# Mutating a minibinder against a DUF5110 domain-containing protein

Target, from an uncultured Duncaniella species: SPETTYHEGDTISYAAPLETLPLFVRAGSFIPTADYPMDNTGDYRTDRYTINYYPAEGESSYTLYEDNPGSTSSLSDKEYRLVTFTGETTPSSINIKIKATGSYPESKKTKKLSFVIHRTGFTPTSVTVDDRKIRNYKYDPTEKTLRFEITLDNDKETPSEIRVQ

Starting minibinder, 75 residues: DKYKEKAQKILKDAFKVISENFGSPDALKKFEEFYEKSVKEMIEFMKKNGPSKKDKLIFKQVLKRLIQYSNILRQ

Structure prediction before any mutation:
Amino acid sequence: SPETTYHEGDTISYAAPLETLPLFVRAGSFIPTADYPMDNTGDYRTDRYTINYYPAEGESSYTLYEDNPGSTSSLSDKEYRLVTFTGETTPSSINIKIKATGSYPESKKTKKLSFVIHRTGFTPTSVTVDDRKIRNYKYDPTEKTLRFEITLDNDKETPSEIRVQ
Amino acid sequence: DKYKEKAQKILKDAFKVISENFGSPDALKKFEEFYEKSVKEMIEFMKKNGPSKKDKLIFKQVLKRLIQYSNILRQ
């Protein structure tokens, strides 16, 4: 049994969802990230994430870390990526900026992000990414939940910007 | 051993930075300065001490933990 699995933080990241630190985060400002559990049947992906956002008025952000899970050179060679989500919510709009920095061996140029935005506080009539409309978003008025997918360019120098109005 | 001791000290100091700056408008900025210093420190420590594979993973876990701590201040 390799000790790499022992140090990947399994005691923290898989200590049950209810024991995750985000459980005690300020209401409405948290942007949870999708974890690709290593216990799914060998299907581990870094090219597709599900992002949950619970809007609250004002600004909040969240940074996630990405690398090759078994790599021992991540820190010393700076072979990791940080992806920061910044949310700004008003009573009639939601803006999300996404900025990725860094790379690691065989990291992908793009990433699929499936957003689930909870309790939007208004009925969305428009979703854009960098001013391009997303026509296939889905809004559930009973759950007040907005769902859509984007493709993120991990190498873009400026933040990608999602606007929900 | 010395890698575990270094890791524990960095994490203890990280938590101290959070607790001492809780509620301050500069808290995140001060933590980011600590983060950058800590990353540099770990890299130089590894250059000087020739880490094993296990030692490298210990420091990688510290890096991941520091990022999670920053999220406490980003909310």

The site combined a strand surface, including target Ser61 to Tyr65, with a loop and helical stretch around target Thr72 and Leu75. Binder helix 3 lay along the strand, with its Lys60 forming a salt bridge to target Asp67, while helix 2 met target Leu75. All structures and effects on binding were computed, not measured.

Each variant was built from the current lead, initially the starting design, and compared with it. Residues belong to the binder unless labelled as the target's.

## p.Asn71Leu/p.Gln75Asp

Asn71 in helix 3 touched target Tyr62 and hydrogen-bonded to the backbone of target Thr63; terminal Gln75 bonded to that of target Phe30. The mutations sharply reduced predicted binding, leaving no reliable complex. Leucine and charged aspartate side chains cannot donate hydrogen bonds as amides do, so either change may have hurt.

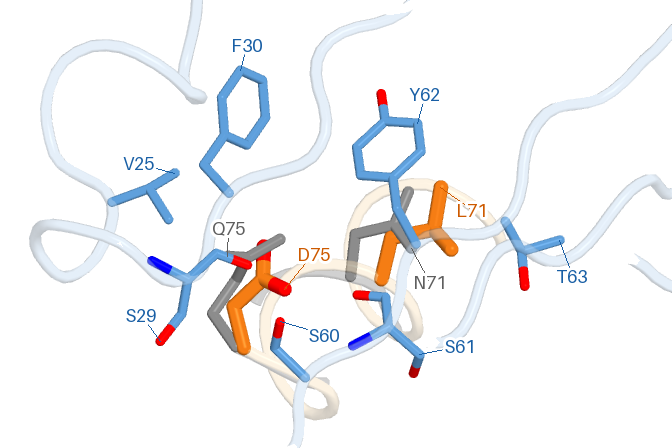
p.Asn71Leu/p.Gln75Asp overlaid on the earlier pose near target Phe30, Tyr62 and Thr63, with old side chains gray, new ones orange and target residues blue. Dashes in these pictures mark polar contacts in a single prediction; the discussion ignores those that don't recur across predictions.

## p.Lys56Leu/p.Arg74Gln

Loop residue Lys56 rested against target Thr72, while Arg74 in helix 3 bonded to target Ser61 and Thr63 and touched target Tyr62. The variant was predicted to fall far behind the current lead. Its placement was uncertain, and although each mutation removed a positive charge, neither could be singled out.

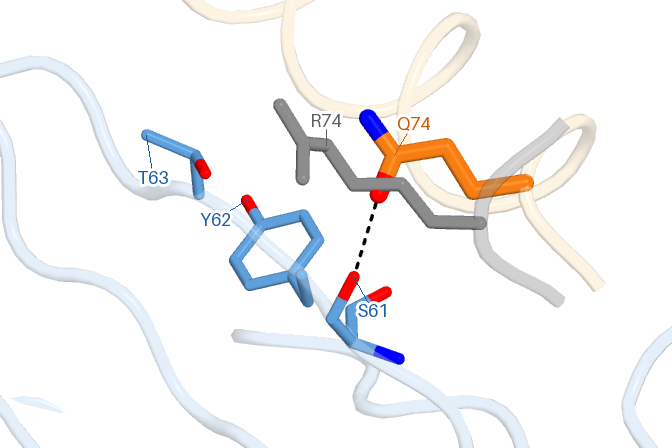
p.Arg74Gln beside target Ser61, Tyr62 and Thr63.

## p.Phe59Ser/p.Gln61Glu

In helix 3, Phe59 lay against target Leu75 and Gln61 grazed target Ile12. These mutations compromised predicted affinity. The binder shifted, with Ser59 scarcely reaching target Leu75 and Glu61 hydrogen-bonding to target Tyr6. The new bond probably could not repay the loss of hydrophobic cover.

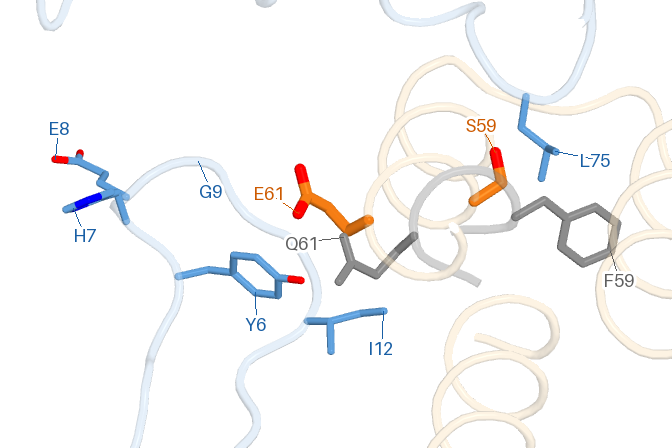
p.Phe59Ser/p.Gln61Glu with target Tyr6, Ile12 and Leu75.

## p.Ile58Leu/p.Ile67Met

Ile58 in helix 3 had no steady partner, whereas Ile67 nestled among target Thr63, Tyr65 and Leu82. The pair greatly reduced modelled binding, and no dependable arrangement emerged. Flexible methionine may have filled this patch less well than compact, branched isoleucine.

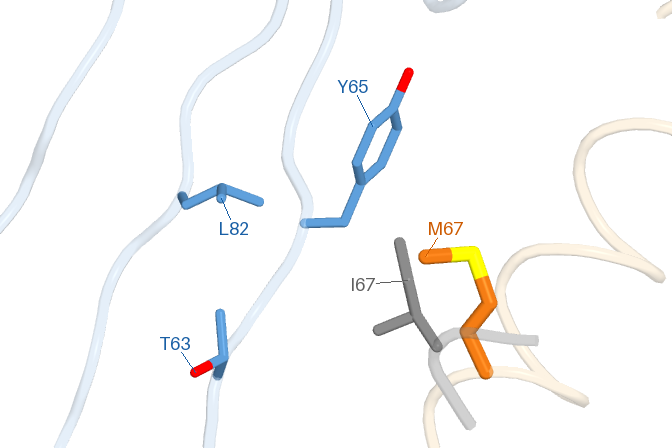
p.Ile67Met among target Thr63, Tyr65 and Leu82.

## p.Ile43Val/p.Phe59Gln

Ile43 in helix 2 and Phe59 in helix 3 both pressed against target Leu75. The variant came out far behind the current lead in the prediction and could not be placed reliably. Shortening one side chain and making the other polar plausibly eroded the leucine's nonpolar surroundings.

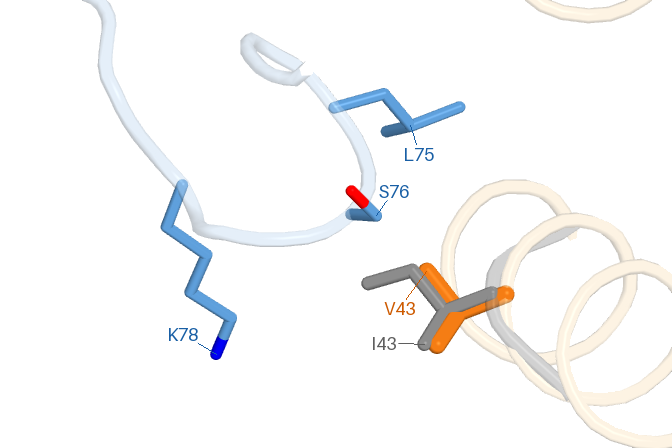
p.Ile43Val overlaid on the earlier pose near target Leu75, Ser76 and Lys78.

## p.Lys54Leu/p.Gln75Asn

Loop residue Lys54 made no lasting contact, and Gln75 bonded to the backbone of target Phe30. Expected affinity was lower with these mutations. Asn75 instead made a backbone hydrogen bond with target Arg26, and Arg74 lost its backbone pairing with target Ser61. The shorter amide may have rearranged the binder's end.

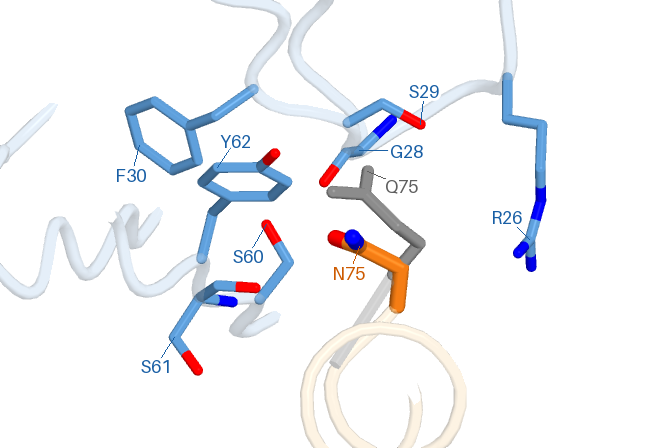
p.Gln75Asn near target Arg26, Phe30 and Ser61.

## p.Leu57Ile/p.Phe59Asp

From helix 3, Leu57 contacted target Thr72 and Phe59 contacted target Leu75. The variant severely weakened predicted binding, with no convincing docked position. A likely cost was putting aspartate, which prefers water or polar partners, beside a leucine.

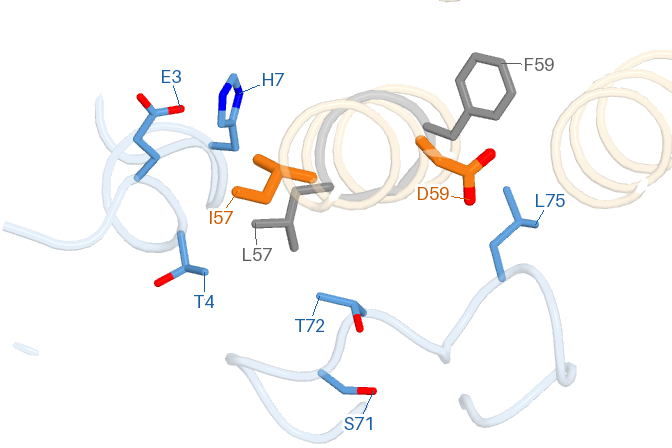
p.Leu57Ile/p.Phe59Asp overlaid on the earlier pose near target Thr72 and Leu75.

## p.Leu63Phe/p.Lys64Met

Midway along helix 3, Leu63 touched target Tyr65 and Tyr80, and Lys64 lay against target Tyr65. Modelling put this variant far behind the current lead and left its contacts unresolved. Lysine offers an aromatic ring both a hydrocarbon stem and a positive charge, so losing that charge may have mattered.

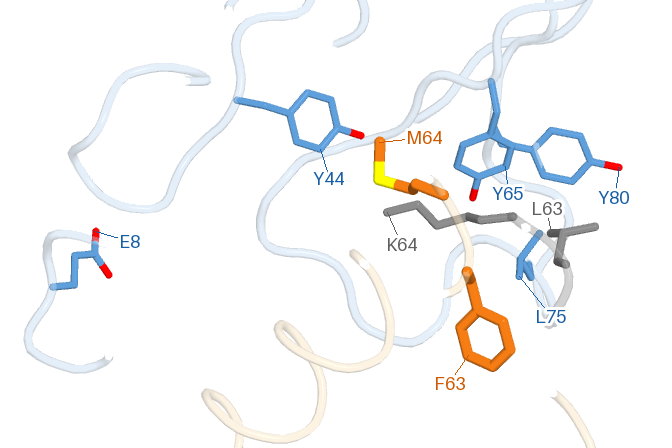
p.Leu63Phe/p.Lys64Met with target Tyr65, Leu75 and Tyr80.

## p.Leu63Ile/p.Lys64Leu

The same neighbors of target Tyr65 became isoleucine and leucine. Predicted affinity was badly compromised, again without a trustworthy complex. Loss of Lys64 was the common feature and a plausible cause, although position 63 changed both times too.

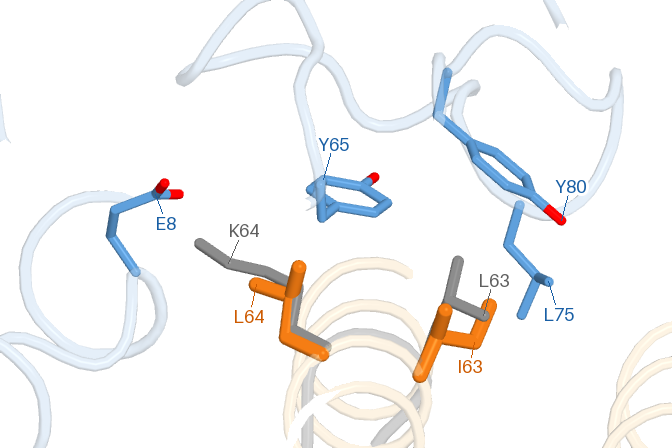
p.Leu63Ile/p.Lys64Leu overlaid on the earlier pose near target Tyr65, Leu75 and Tyr80.

## p.Lys54Leu/p.Leu57Glu

Lys54 had no regular partner, while Leu57 leaned on target Thr72. Together the mutations cut computed binding steeply, and the binder's position became uncertain. Glutamate may have been a poor substitute for leucine's nonpolar contact with the target loop.

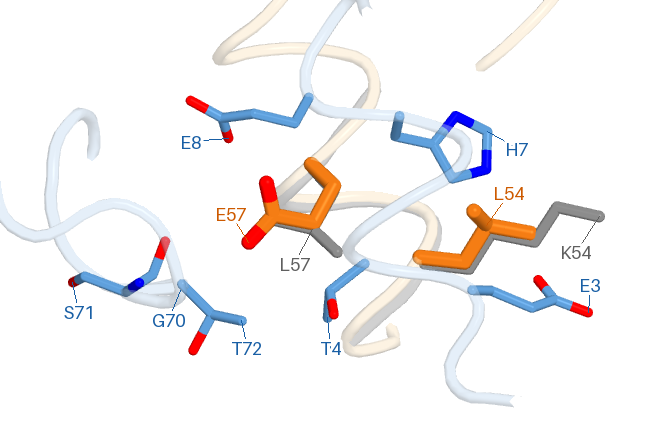
p.Lys54Leu/p.Leu57Glu overlaid on the earlier pose near target Ser71 and Thr72.

## p.Lys53Asn/p.Ile67His

Loop residue Lys53 touched target Thr72, and Ile67 sat against target Thr63, Tyr65 and Leu82. The variant was expected to trail the current lead by a wide margin and had no well-defined binding mode. Like methionine earlier, the polar histidine ring may have fitted poorly where isoleucine had been.

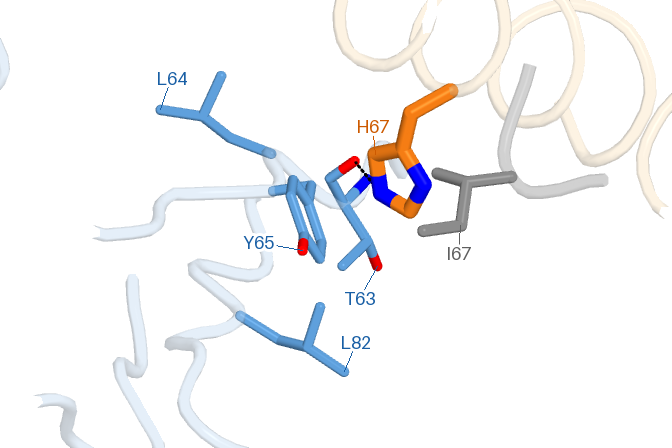
p.Ile67His among target Thr63, Tyr65 and Leu82.

## p.Gln8Glu/p.Met46Glu

Gln8 in helix 1 lacked a steady contact; Met46 in helix 2 rested on target Leu75 and Ser76. These mutations improved predicted affinity, and the variant became the current lead.

In a shifted pose, Glu46 still touched target Leu75 and hydrogen-bonded to the backbone of both target residues and the serine's side chain. Glu8 bonded to target Ser13 and joined Lys12 against target Tyr14, while Ile72 reached target Leu23. A carboxylate suits the exposed backbone NH groups at the start of a helix, which may explain the gain, though either mutation could have contributed.

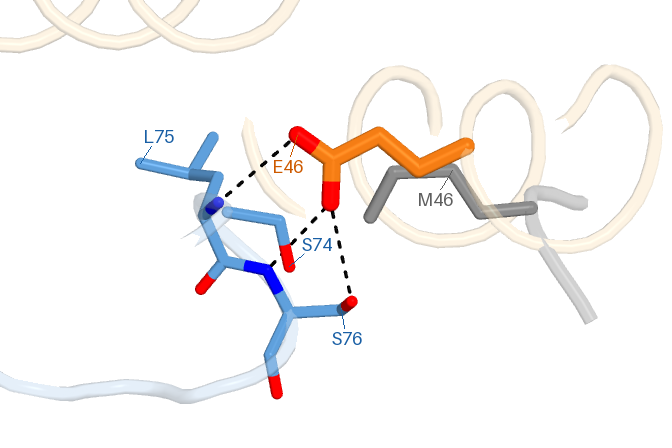
p.Met46Glu beside target Ser74, Leu75 and Ser76.

## p.Phe15Met/p.Arg74Leu

Phe15 in helix 1 brushed target Tyr14, Pro17 and Thr20, while Arg74 bonded to target Ser61 and Thr63. The variant strongly reduced predicted binding and yielded no credible pose. Leucine's inability to form side-chain hydrogen bonds may have been costly beside these hydroxyl-bearing residues.

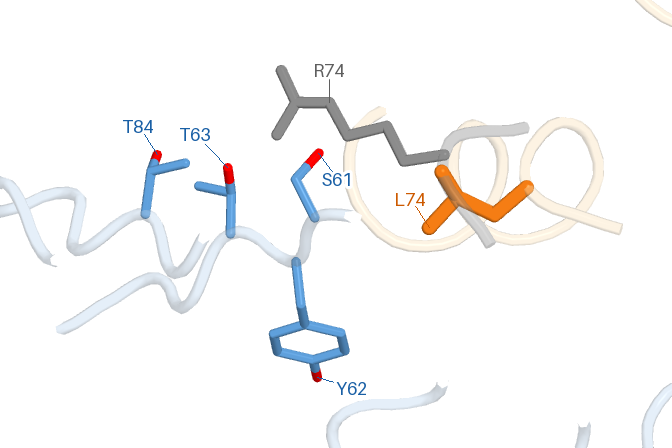
p.Arg74Leu overlaid on the earlier pose near target Ser61, Tyr62 and Thr63.

## p.Tyr35Glu/p.Glu46Ala

In helix 2, Tyr35 skimmed target Leu82 and Glu46 bonded to target Leu75 and Ser76. The prediction placed this variant far behind the current lead, with its geometry unresolved. Alanine cannot supply the carboxylate's bonds, a likely loss, although replacing Tyr35 might also have disturbed the binder's fold.

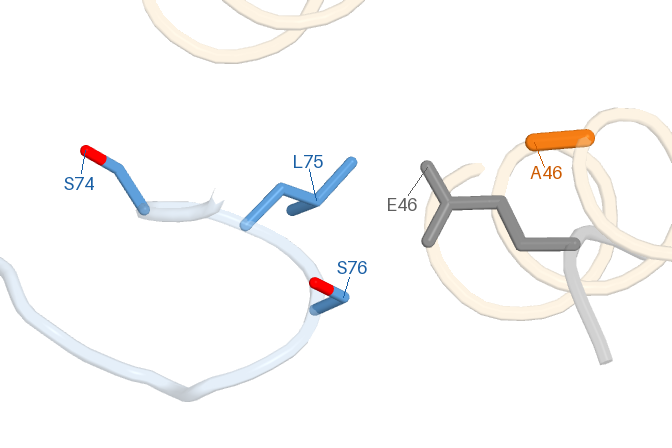
p.Glu46Ala beside target Ser74, Leu75 and Ser76.

## p.Phe15Tyr/p.Arg74Gln

Phe15 lightly touched target Tyr14, Pro17 and Thr20; Arg74 paired backbones with target Ser61 and bonded to target Thr63. Modelled affinity improved, and both mutations entered the current lead.

Tyr15 only grazed target Tyr14 and Ala16, while Gln74 touched and hydrogen-bonded to target Ser61. Glu46 gained close contact with target Ser76, and Lys60 with target Leu75. Glutamine plausibly kept the polar character that leucine lacked. It had fared very poorly alongside p.Lys56Leu in the starting design, so the accompanying mutation or the background evidently mattered.

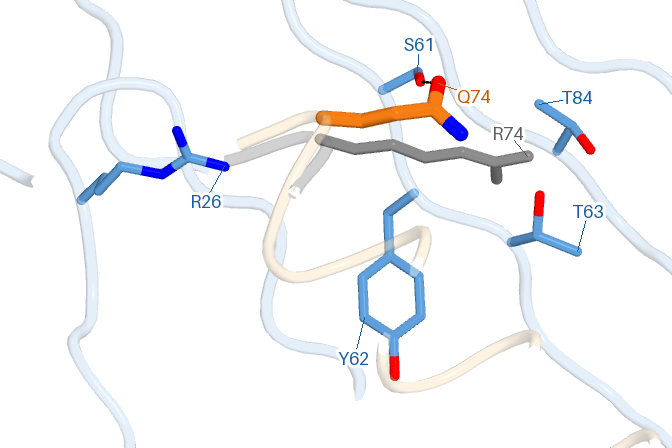
p.Arg74Gln near target Arg26, Ser61, Tyr62 and Thr63.

## p.Tyr15Phe/p.Glu46Ile

Tyr15 made glancing contact with target Tyr14 and Ala16, and Glu46 now bonded to target Ser74, Leu75 and Ser76. The pair drastically lowered expected binding, and no reliable interface remained. A second nonpolar replacement of Glu46 strengthened the case for its hydrogen bonds, though the reversion at position 15 could have shared the blame.

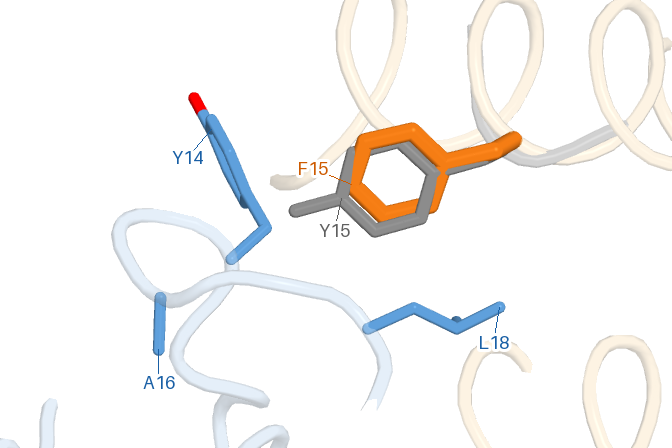
p.Tyr15Phe overlaid on the earlier pose near target Tyr14, Ala16 and Leu18.

## p.Lys4Glu/p.Leu63Phe

Lys4 in helix 1 had no consistent partner, while Leu63 sat among target Tyr65, Leu75 and Tyr80. The variant was predicted to come out ahead of the current lead and replaced it.

Phe63 kept those neighbors and also reached target Leu82; Glu4 made no steady contact. As the pose adjusted, Lys60 moved from target Ser74 and Leu75 onto target Tyr65, and Tyr69 left target Leu18. The larger ring probably filled the hydrophobic patch better, although a charge effect from Glu4 could not be excluded. Unlike the earlier Phe63 variant, this one retained Lys64 and carried the intervening mutations.

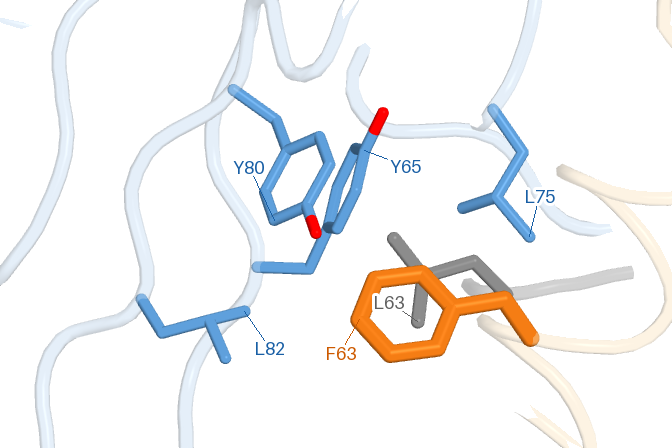
p.Leu63Phe among target Tyr65, Leu75, Tyr80 and Leu82.

## p.Ile58Leu/p.Ile72Phe

In helix 3, Ile58 had no persistent contact and Ile72 just reached target Arg26. Predicted affinity was essentially conserved, so the current lead stayed. The new side chains were equally peripheral, while a shift restored Tyr69 to target Leu18 and drew Lys60 off target Tyr65. Tolerance of Leu58 here suggested that p.Ile67Met had caused the earlier loss.

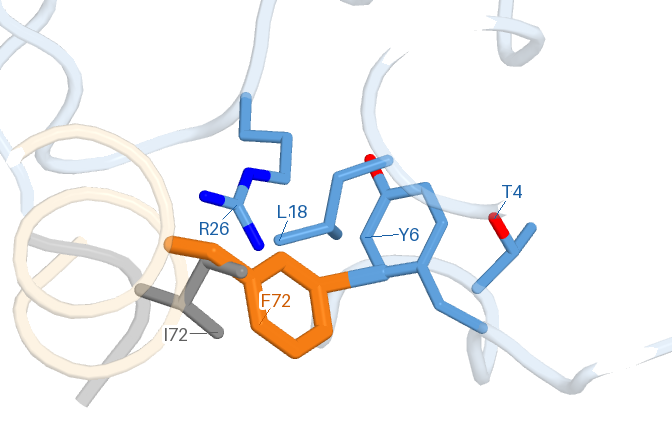
p.Ile72Phe with target Thr4, Tyr6, Leu18 and Arg26.

## p.Glu46Asp/p.Gln61Val

Glu46 hydrogen-bonded across target Ser74, Leu75 and Ser76, whereas Gln61 had no stable partner. The variant greatly reduced predicted binding.

Asp46 hardly reached target Ser76, and Val61 found no lasting contact. In the displaced binder, Lys53 and Lys56 replaced Leu57 at target Thr72, Phe59 left target Leu75, and Lys60 traded target Tyr65 for a bond to the backbone of target Asn68. Aspartate keeps the charge but is one methylene shorter, suggesting that reach mattered at position 46.

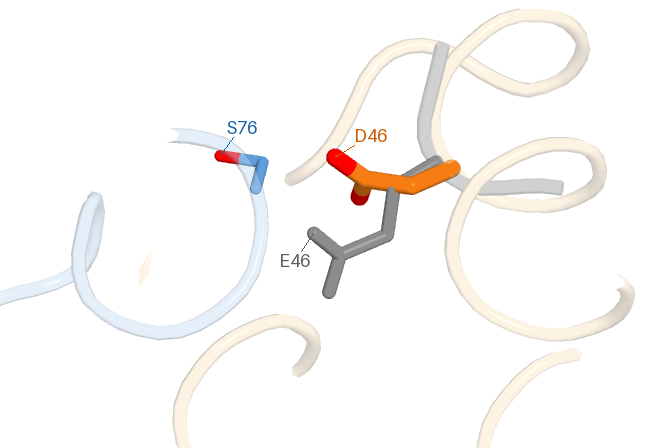
p.Glu46Asp beside target Ser76, with the previous binder overlaid on the new pose.

## The resulting design

The best design was the lead established by p.Lys4Glu/p.Leu63Phe. In all it carried p.Lys4Glu/p.Gln8Glu/p.Phe15Tyr/p.Met46Glu/p.Leu63Phe/p.Arg74Gln, had a confidently modelled interface, and was predicted to bind far better than the start.

Final sequence: DKYEEKAEKILKDAYKVISENFGSPDALKKFEEFYEKSVKEMIEFEKKNGPSKKDKLIFKQVFKRLIQYSNILQQ

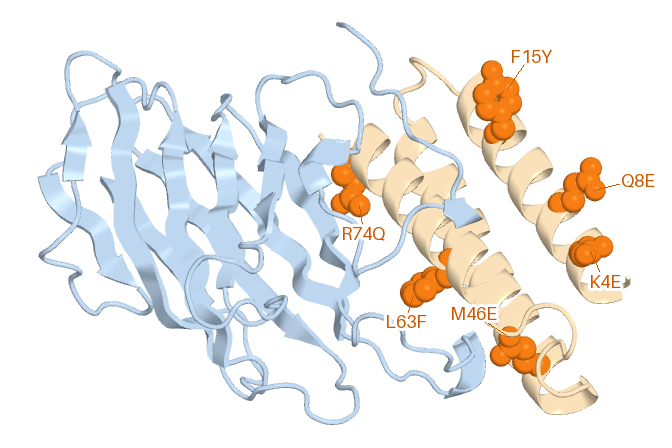
The final complex, with the target pale blue, the binder pale orange and side chains that differ from the start as orange spheres.

## What this target wants from a binder

The predictions favored a hydrophobic center. Met42, Ile43 and Phe59 surrounded target Leu75, aromatic Phe63 spanned target Tyr65, Leu75, Tyr80 and Leu82, and branched Ile67 met target Thr63 and Tyr65. Nearby, Leu57 covered target Thr72.

Around that center, they favored polar side chains with enough reach: glutamate at 46 for target Ser74 to Ser76, Lys60 for target Asp67, Ser71 and Ser73, and Lys64 against target Tyr65. The amides Asn71, Gln74 and Gln75 secured the binder's end through hydrogen bonds to target Thr63, Ser61 and Phe30, respectively. Glu4, Glu8 and Tyr15 arrived in improved variants but lay outside the main final interface.

Because mutations came in pairs, individual preferences remain inferences. With that caution, the predictions argued against shorter or nonpolar residues at 46, polar residues at 59, glutamate at 57, hydrophobic replacements for Lys64, methionine or histidine at 67, leucine at 71 or 74, and shorter side chains at 75.